# Side-chain substitutions in a nanobody designed against a MerR-type domain

The site posed a problem of mixed chemistry. Its helices and loops placed aromatic and aliphatic side chains, which favor burial, beside charged groups and exposed backbone, which need water or a polar partner. The target was an HTH merR-type domain-containing protein from the Parcubacteria group, possibly a single domain of that protein, and the binder was a 113-residue nanobody.

Target sequence: MKNKNKKYTAGLRILSAKEAKAQKLVKIGEIAQEYRILPSTINFYTREGLLPEDARSIGGYRLYDRDRALAVLKKIEHLQRAKRCTIEEIKKML

Starting nanobody sequence: DVQLVESGGGLVQPGGSLRLSCAASESISGILFMAWYRQGPGEQRELVAVISSSGSTYYADSVKGRFTISRDNAKNMVYLLMSNLRPEDTAVYYCNRLSLRPWGQGTQVTVSS

Co-folded model of the target and the binder:
């Protein structure tokens, strides 16, 4: 069985499902379900640069390192809850 | 915790306008994100609009050009001005600090011909 060559979109690697699984990369839906927040909120964080994606799937879906994404979401929630920070300040702490 | 209370919903005809209000129990000055979400019948709750502490805004594609989020830090209020309303905008609208629990009760918007 032949693995497809990776492509980059906007400087990101494009990964097959097998490659994504091997690197522990998951789609937004899995992150949203596990952290119990809405996928639309995660999309917003990615657009704002607070939670950058790690790669794209062949179908163009954003892929994230599961453990890193969960840690970043936890940190964002903590900072929003306990402190009042600007977007720029949060980015520096991530 | 900051408590957020939504109001201003109601019944409106297609093409109409409404302004939703979100009253905060404490100062919102410096709160990084204030947002509106909505949940239509049988649908998952979804992000509609965000306003940052710097005043930058984000809108879901479905509402761009029709909805305007704003904040009044002096009054501890966040607003959602909805114009050119459509039946698919029918939903319970929620104000939130972007995924921070708990959620409020929301305010019902019904767009019906």
């Amino acid at each position: 069985m032949k693995n497809k060559n990776k492509k980059y979109t906007a400087g990101l690697r494009i990964l097959s499902a097998k490659e994504a699984k091997a690197q522990k990369l998951v789609k937004i839906g899995e992150i949203a379900q596990e952290y119990r927040i809405l996928p639309s909120t995660i999309n917003f964080y990615t657009r704002e640069g607070l939670l950058p994606e790690d790669a794209r799937s062949i179908g163009g879906y954003r892929l994230y390192d599961r453990d890193r994404a969960l840690a970043v979401l936890k940190k964002i929630e903590h900072l929003q809850r306990a402190k009042r920070c600007t977007i720029e300040e949060i980015k520096k702490m991530l | 915790d900051v408590q957020l209370v939504e109001s201003g919903g109601g019944l409106v005809q297609p093409g109409g306008s409404l302004r939703l209000s979100c009253a905060a129990s404490e100062s919102i000055s410096g709160i990084l994100f204030m947002a509106w979400y909505r949940q239509g019948p049988g649908e998952q709750r979804e992000l509609v609009a965000v306003i940052s502490s710097s005043g930058s805004t984000y809108y879901a594609d479905s509402v761009k050009g029709r909805f305007t989020i704003s904040r009044d830090n002096a009054k501890n209020m966040v607003y959602l001005l909805m114009s050119n309303l459509r039946p698919e905008d029918t939903a319970v609208y929620y104000c939130n600090r972007l995924s921070l629990r708990p959620w409020g009760q929301g305010t019902q918007v019904t767009v019906s011909s």

All structures and changes in binding were predicted by computation, and none was confirmed by measurement. Residues were numbered sequentially along each chain, without an antibody numbering scheme. Substitutions were all in the binder, and each mutant was compared with the baseline, the best design up to that point.

## 1. Ser29Tyr and Phe33Trp

Computed binding went up with Ser29Tyr and Phe33Trp, both in CDR1. Binder Phe33 had rested against target Phe44, Tyr45, Leu50 and Ile87, and tryptophan kept these partners while also reaching Gln80. Position 29 made no stable contact with either side chain. The larger ring probably filled this mostly hydrophobic patch better, although the substitutions were not tested separately. This mutant became the baseline.

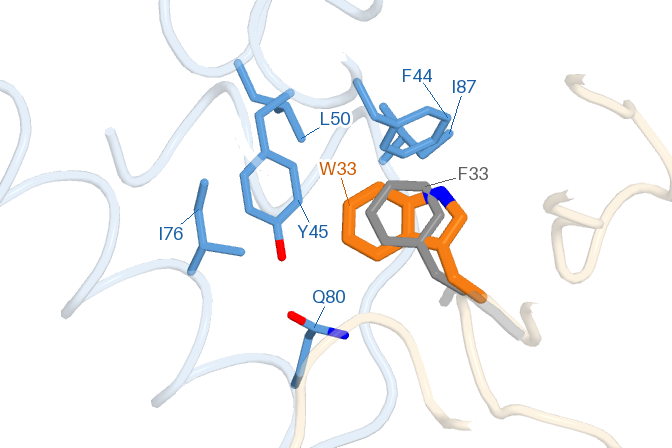
Phe33Trp beside target Phe44, Tyr45, Leu50, Gln80 and Ile87, with the old side chain in gray, the new one in orange and target residues in blue. In every panel, a dashed line is a polar contact in that particular model; the text follows the consensus of the predictions, so the two can differ.

## 2. Gly30Ser and Leu100Asp

The combination of Gly30Ser and Leu100Asp was predicted to diminish binding. In CDR3, Leu100 had lain along target Glu77, Gln80 and Arg81. Aspartate traded that packing for a salt bridge to Arg81, and neighboring binder Ser99 lost its contact with target Ile37 and hydrogen-bonded to Tyr45 instead of Thr41. Binder Ser30 only grazed the target. The new ion pair may have been worth less than the nonpolar contact it replaced, and the baseline was retained.

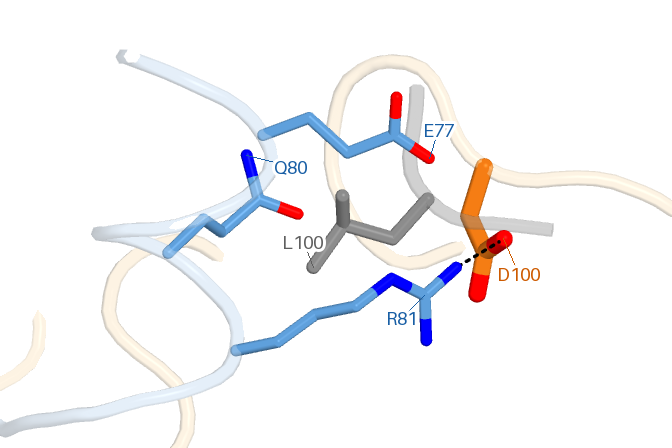
Leu100Asp with target Glu77, Gln80 and Arg81.

## 3. Gly30Trp

Predicted affinity rose with Gly30Trp alone. Glycine at this CDR1 position had merely brushed target Arg84, whereas tryptophan packed against Lys83. Binder Glu26 also formed a salt bridge with that lysine, and binder Leu32 regained contact with target Ile90. A broad ring can cover the methylene groups of a lysine while leaving its charge free to pair, which may explain the gain. Trp30 was carried forward.

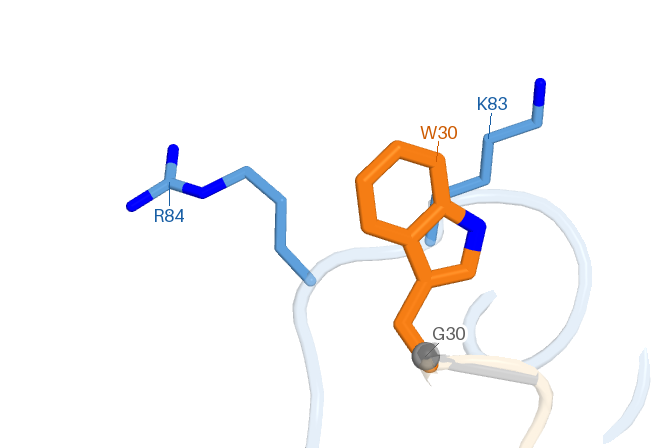
Gly30Trp with target Lys83 and Arg84.

## 4. Val50Ala

With Val50Ala in CDR2, computed binding went down sharply. Alanine still touched target Phe44, as valine had, but binder Trp33 lost its contacts with target Tyr45, Leu50 and Gln80. This suggested that the branched valine helped to seat the tryptophan. The substitution was dropped.

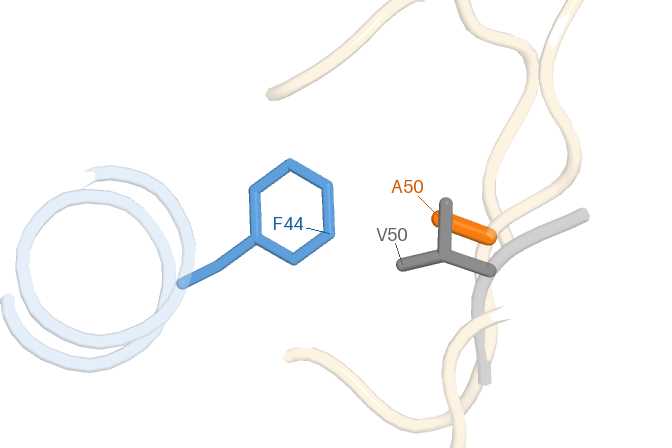
Val50Ala with target Phe44.

## 5. Trp30Gly and Tyr58Asp

The mutant carrying Trp30Gly and Tyr58Asp was predicted to bind worse. Restoring glycine removed the packing against target Lys83. In CDR2, Tyr58 had rested on target Phe44 and Arg47, and aspartate stayed against Phe44 while forming a salt bridge with the arginine. Since Trp30 had helped on its own, its removal was the likelier cause. Neither substitution was kept.

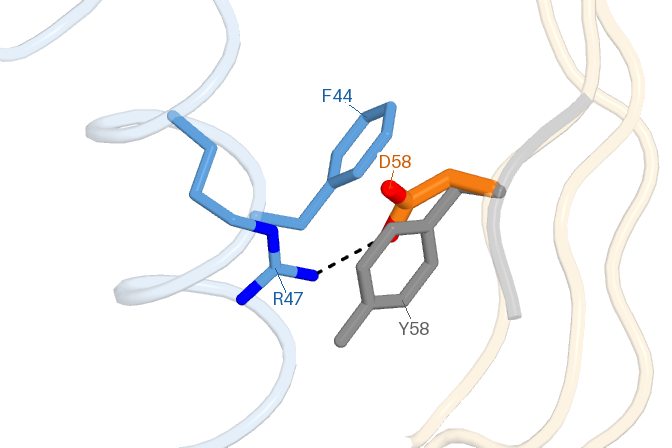
Tyr58Asp with target Phe44 and Arg47.

## 6. Leu100Gly and Arg101Glu

Predicted affinity fell steeply when Leu100Gly was paired with Arg101Glu. Glycine gave up the leucine's packing against target Glu77, Gln80 and Arg81. Binder Arg101 had sat near the like charge of target Arg36, but it had also hydrogen-bonded to that residue's backbone and, through its own backbone, to Arg81. Glutamate found no lasting partner despite its complementary charge. Binder Leu98 and Ser99 lost contacts too, suggesting a general loosening of CDR3. The baseline stood.

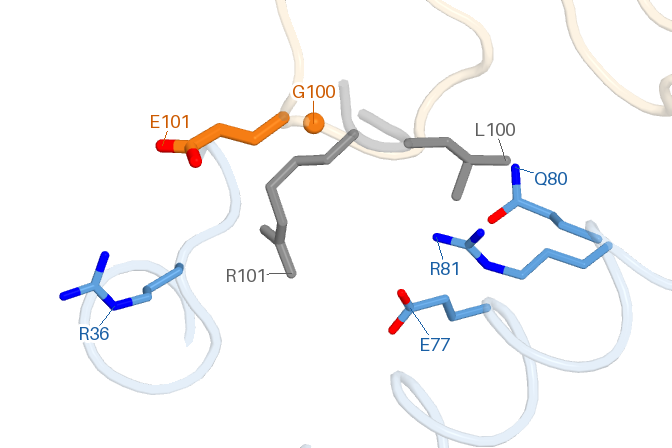
Arg101Glu and Leu100Gly with target Arg36, Glu77, Gln80 and Arg81.

## 7. Val50Phe and Arg101Phe

Together, Val50Phe and Arg101Phe were predicted to diminish binding greatly, and the pair was discarded. The complex could not be modelled reliably, so the new contacts were unknown. A ring at binder position 50 may have crowded target Phe44, and phenylalanine at 101 could not have supplied the arginine's side-chain hydrogen bond.

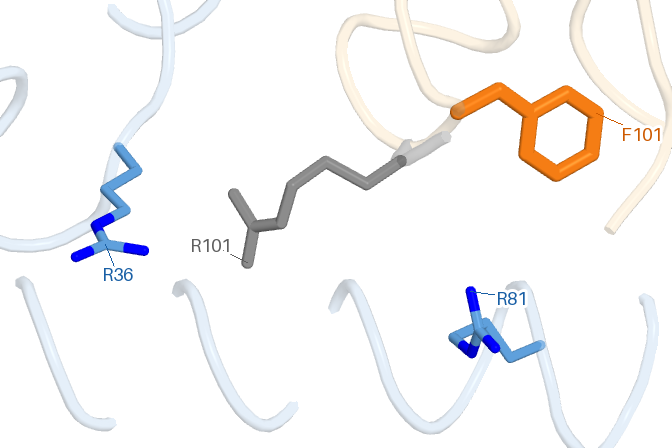
Arg101Phe with target Arg36 and Arg81.

## 8. Leu32Pro and Leu100Asn

Computed binding went far down for Leu32Pro with Leu100Asn. Binder Leu32 had covered target Thr86, Ile87 and Ile90, of which proline reached only Ile90. Binder Trp30 and Glu26 both left target Lys83, possibly because proline constrained the CDR1 backbone. Binder Asn100 hydrogen-bonded to target Arg81 but, like aspartate, lacked the leucine's packing. Both leucines stayed in the baseline.

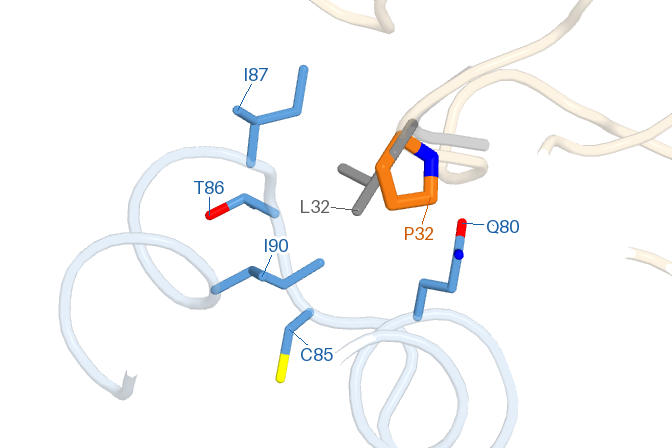
Leu32Pro with target Cys85, Thr86, Ile87 and Ile90.

## 9. Trp33Phe and Leu100Gly

Trp33Phe combined with Leu100Gly gave a mutant predicted to bind much worse. The nanobody shifted on the target. Binder Phe33 kept target Phe44 and Tyr45 and picked up Glu48, but lost Leu50, Gln80 and Ile87, while binder Gly100 had no stable contact. The binder's interactions with target Lys83 also disappeared. Shrinking both side chains probably left too little to hold the original orientation, and the mutant was set aside.

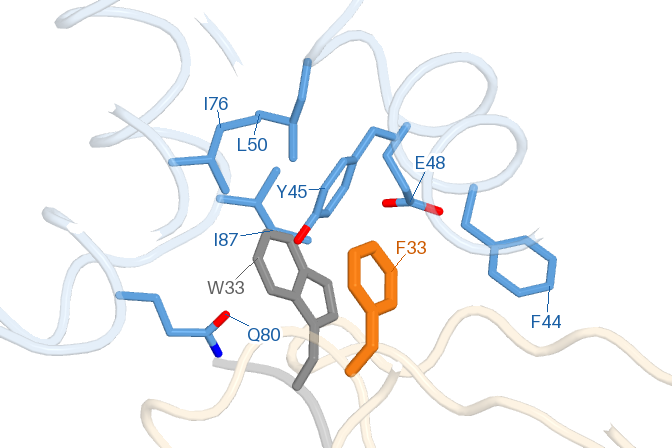
Trp33Phe with target Phe44, Tyr45, Glu48, Leu50, Gln80 and Ile87.

## 10. Val50Leu and Tyr58Leu

A large fall in predicted affinity followed Val50Leu and Tyr58Leu, which were not retained. Both original side chains had lain against target Phe44, with the tyrosine also meeting Arg47. No dependable binding geometry emerged for the mutant. Hydrophobicity alone was apparently insufficient here, although the cause could not be assigned to either position.

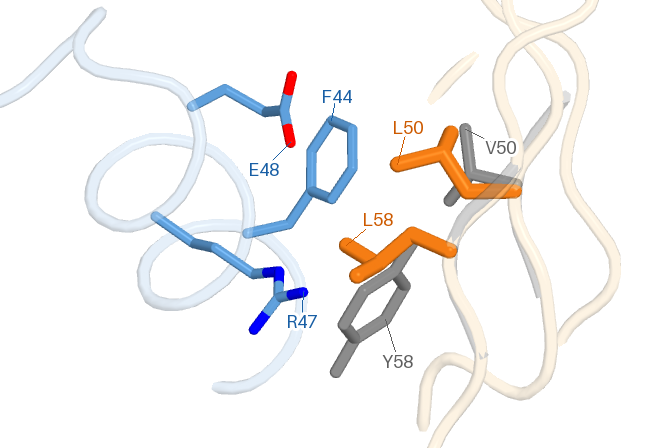
Tyr58Leu and Val50Leu, laid onto the earlier design's pose, with target Phe44, Arg47 and Glu48.

## 11. Trp33Ser

The single substitution Trp33Ser was predicted to diminish binding severely. Tryptophan had spanned target Phe44, Tyr45, Leu50, Gln80 and Ile87, and without it the nanobody could not be placed with confidence. A small polar side chain presumably left this patch uncovered, pointing to binder position 33 as an anchor. Trp33 was kept.

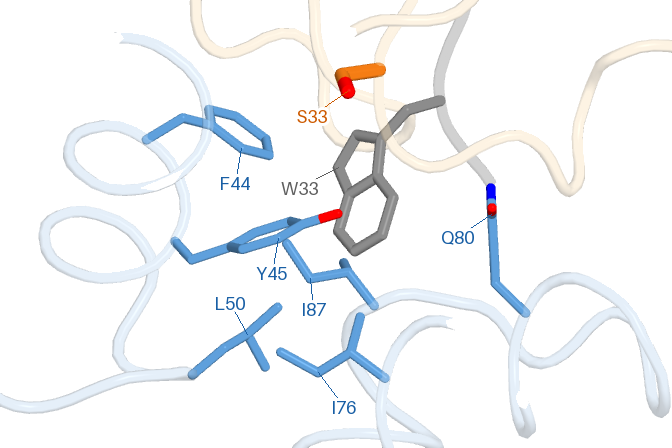
Trp33Ser with target Phe44, Tyr45, Leu50, Gln80 and Ile87.

## 12. Val50Pro and Leu100Ser

Computed binding dropped heavily with Val50Pro and Leu100Ser, and the baseline remained. The modelled complex was too uncertain to show new contacts. Proline may have distorted the strand facing target Phe44, and serine was probably too short to replace the leucine along target Glu77, Gln80 and Arg81.

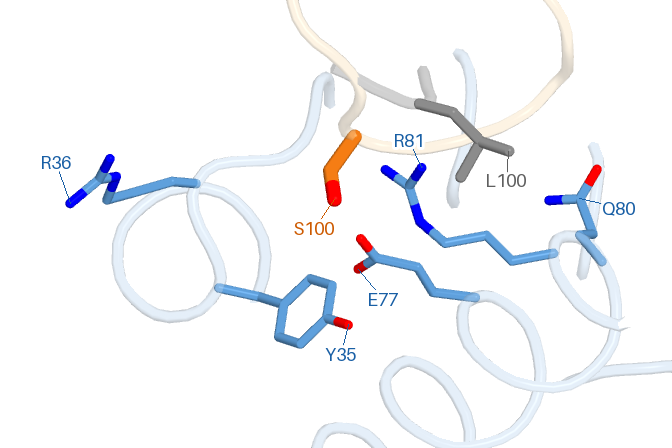
Leu100Ser, laid onto the earlier design's pose, with target Glu77, Gln80 and Arg81.

## 13. Ser52Trp and Tyr58Arg

Ser52Trp and Tyr58Arg, both in CDR2, left predicted affinity about the same. Serine had only skimmed target Ile87, while tryptophan packed against Phe44 and Glu48. Binder Arg58 kept contact with target Phe44 but exchanged Arg47 for a salt bridge with Glu48. The added contacts may have been offset by the cost of removing water from charged groups. The pair was not carried forward.

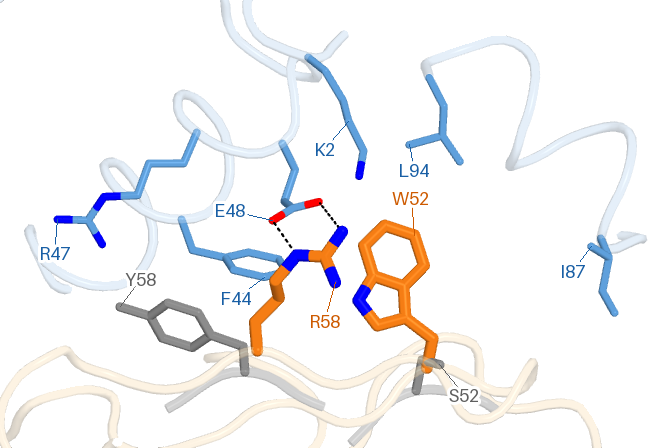
Tyr58Arg and Ser52Trp with target Phe44, Arg47, Glu48 and Ile87.

## 14. Glu26Tyr

The Glu26Tyr mutant was predicted to bind far worse. Its salt bridge to target Lys83 was gone, and tyrosine made no steady contact in its place. In CDR3, binder Ser99 also lost target Thr41, and binder Leu100 lost target Gln80. The ion pair may therefore have steadied the wider interface, though the contacts did not show how. Glu26 was retained.

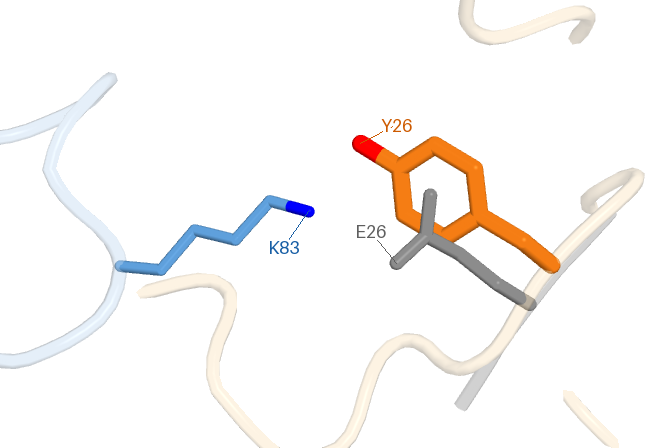
Glu26Tyr with target Lys83.

## 15. Leu32Lys and Ser99Asn

Leu32Lys with Ser99Asn was predicted to boost binding. Like leucine, binder Lys32 packed against target Ile87 and Ile90, but it also contacted Cys85 and hydrogen-bonded to the backbone of Ala82 and Cys85. Binder Asn99 preserved the serine's contact with target Ile37 and hydrogen bond to Thr41, and added packing and a hydrogen bond to the backbone at Leu38.

Each side chain thus reached exposed backbone in a target loop while keeping nearby packing. This plausibly outweighed the loss of binder Arg101's hydrogen bonds, but the individual contributions were unresolved. The mutant became the baseline.

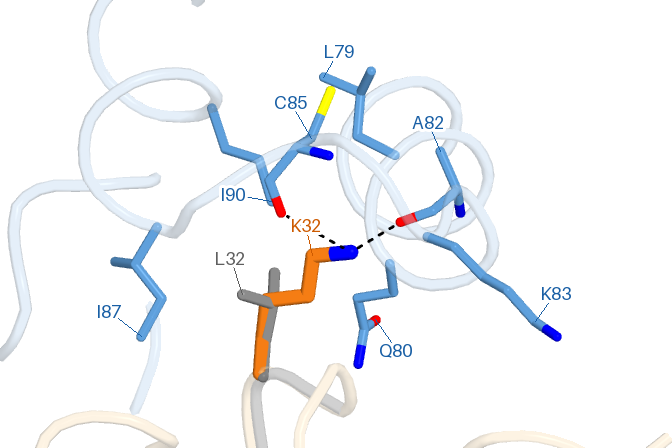
Leu32Lys with target Ala82, Cys85, Ile87 and Ile90.

## 16. Tyr58Asp and Leu98Met

Computed binding was essentially unchanged by Tyr58Asp and Leu98Met. Binder Asp58 replaced the tyrosine's packing and hydrogen bond at target Arg47 with a salt bridge, while still touching Phe44. In CDR3, methionine met the same target residues as leucine, namely Thr41, Phe44 and Tyr45. Both exchanges appeared to be tolerated, unless opposing effects cancelled. The baseline did not change.

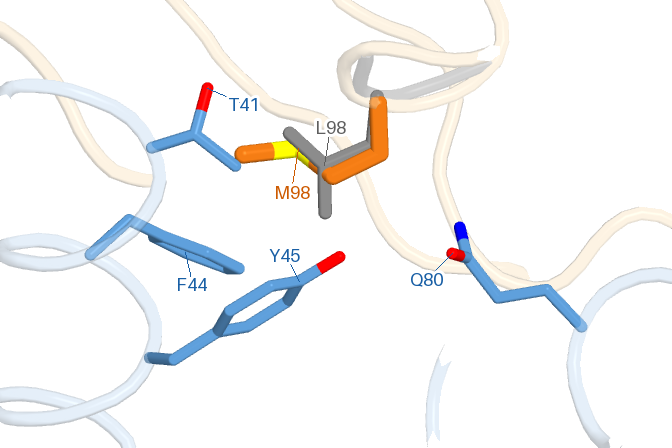
Leu98Met with target Thr41, Phe44 and Tyr45.

## 17. Lys32Tyr and Asn99Gly

Predicted affinity fell markedly with Lys32Tyr and Asn99Gly. Binder Tyr32 packed against target Cys85, Thr86 and Ile87 but lacked the lysine's hydrogen bonds, and binder Trp30 moved from target Ala82 and Lys83 to Arg84. Binder Gly99 made only faint contact with target Ile37 and Thr41. Losing the polar links to both target loops was the probable cause, and the mutant was rejected.

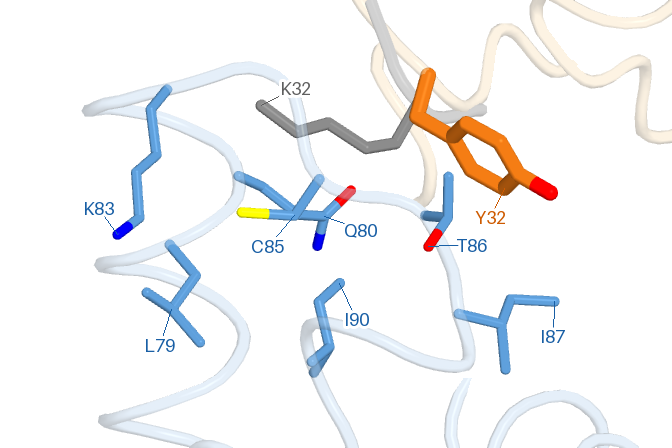
Lys32Tyr with target Cys85, Thr86, Ile87 and Ile90.

## 18. Lys32Tyr and Ser53Glu

Paired with Ser53Glu, Lys32Tyr gave a mutant predicted to bind much worse. The tyrosine hydrogen-bonded to the backbone of target Arg84, but no longer to Ala82 or Cys85, and it left Ile87 and Ile90. In CDR2, Glu53 lay against target Thr86 without a salt bridge, where serine had just touched Ile87. The rigid ring may have been unable to follow the lysine's path, although the glutamate could also have contributed. Neither was adopted.

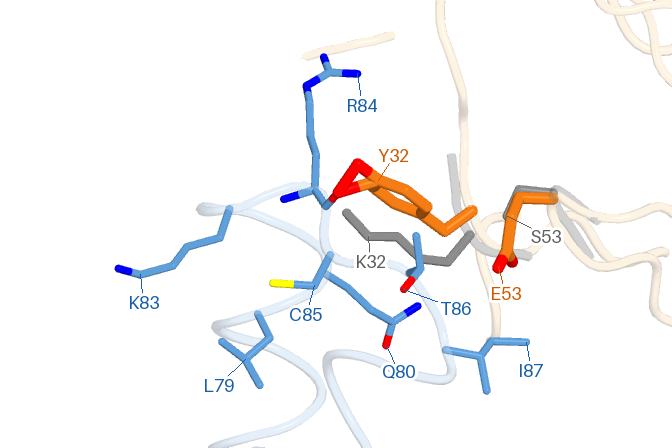
Lys32Tyr and Ser53Glu with target Arg84, Cys85, Thr86 and Ile87.

## 19. Asn99Tyr

With Asn99Tyr alone, computed binding went down substantially. Asparagine had packed against target Ile37, Leu38 and Thr41 and hydrogen-bonded to the latter two, whereas tyrosine held no persistent contact. The site had accommodated serine and asparagine, so the ring was probably too bulky for it. Asn99 was kept.

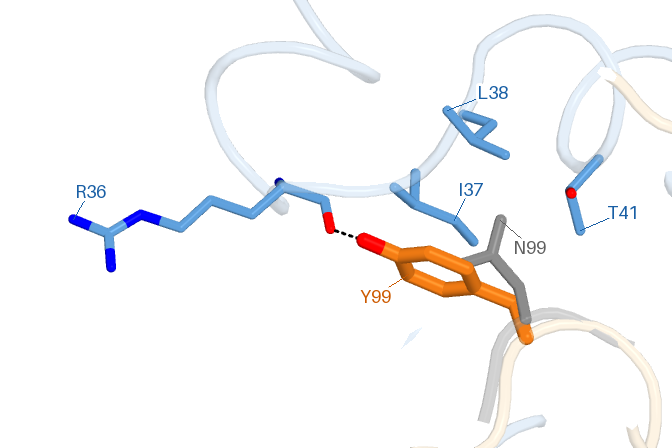
Asn99Tyr with target Ile37, Leu38 and Thr41.

## Final design and preferences of the target

The best design was mutant 15, which carried Ser29Tyr, Gly30Trp, Leu32Lys, Phe33Trp and Ser99Asn. It was predicted to bind far better than the starting nanobody, with a confidently modelled interface.

Final nanobody sequence: DVQLVESGGGLVQPGGSLRLSCAASESIYWIKWMAWYRQGPGEQRELVAVISSSGSTYYADSVKGRFTISRDNAKNMVYLLMSNLRPEDTAVYYCNRLNLRPWGQGTQVTVSS

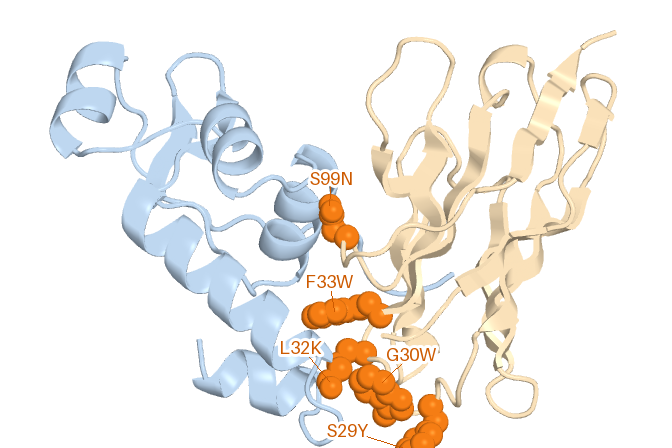
The final complex, with the target in pale blue, the binder in pale orange and side chains that differ from the start as orange spheres.

The predictions favored a hydrophobic center around target Phe44, covered by a large aromatic side chain at binder position 33 and a compact valine at 50. Binder positions 58 and 98 also met Phe44 but appeared more permissive. Binder framework residues Tyr37, Gln44, Arg45, Leu47 and Trp103 covered target Leu38 to Thr41, although none was varied.

Around this center, the predictions favored tryptophan at binder position 30 and an acid at 26, both engaging target Lys83. They also favored the pairing of a long, flexible hydrogen-bond donor at 32 with a small polar side chain at 99, each reaching target loop backbone. Leucine at binder position 100 suited the nonpolar portions of target Glu77, Gln80 and Arg81.

The changes to avoid, by the same predictions, were shrinking binder Trp33, removing the charge of Glu26 and placing a bulky ring at 99. Every mutant that replaced binder Val50 or Leu100, or put proline or tyrosine at 32, also had lower predicted affinity, although most carried a second substitution. No mutant that traded packing for a new salt bridge was predicted to bind better.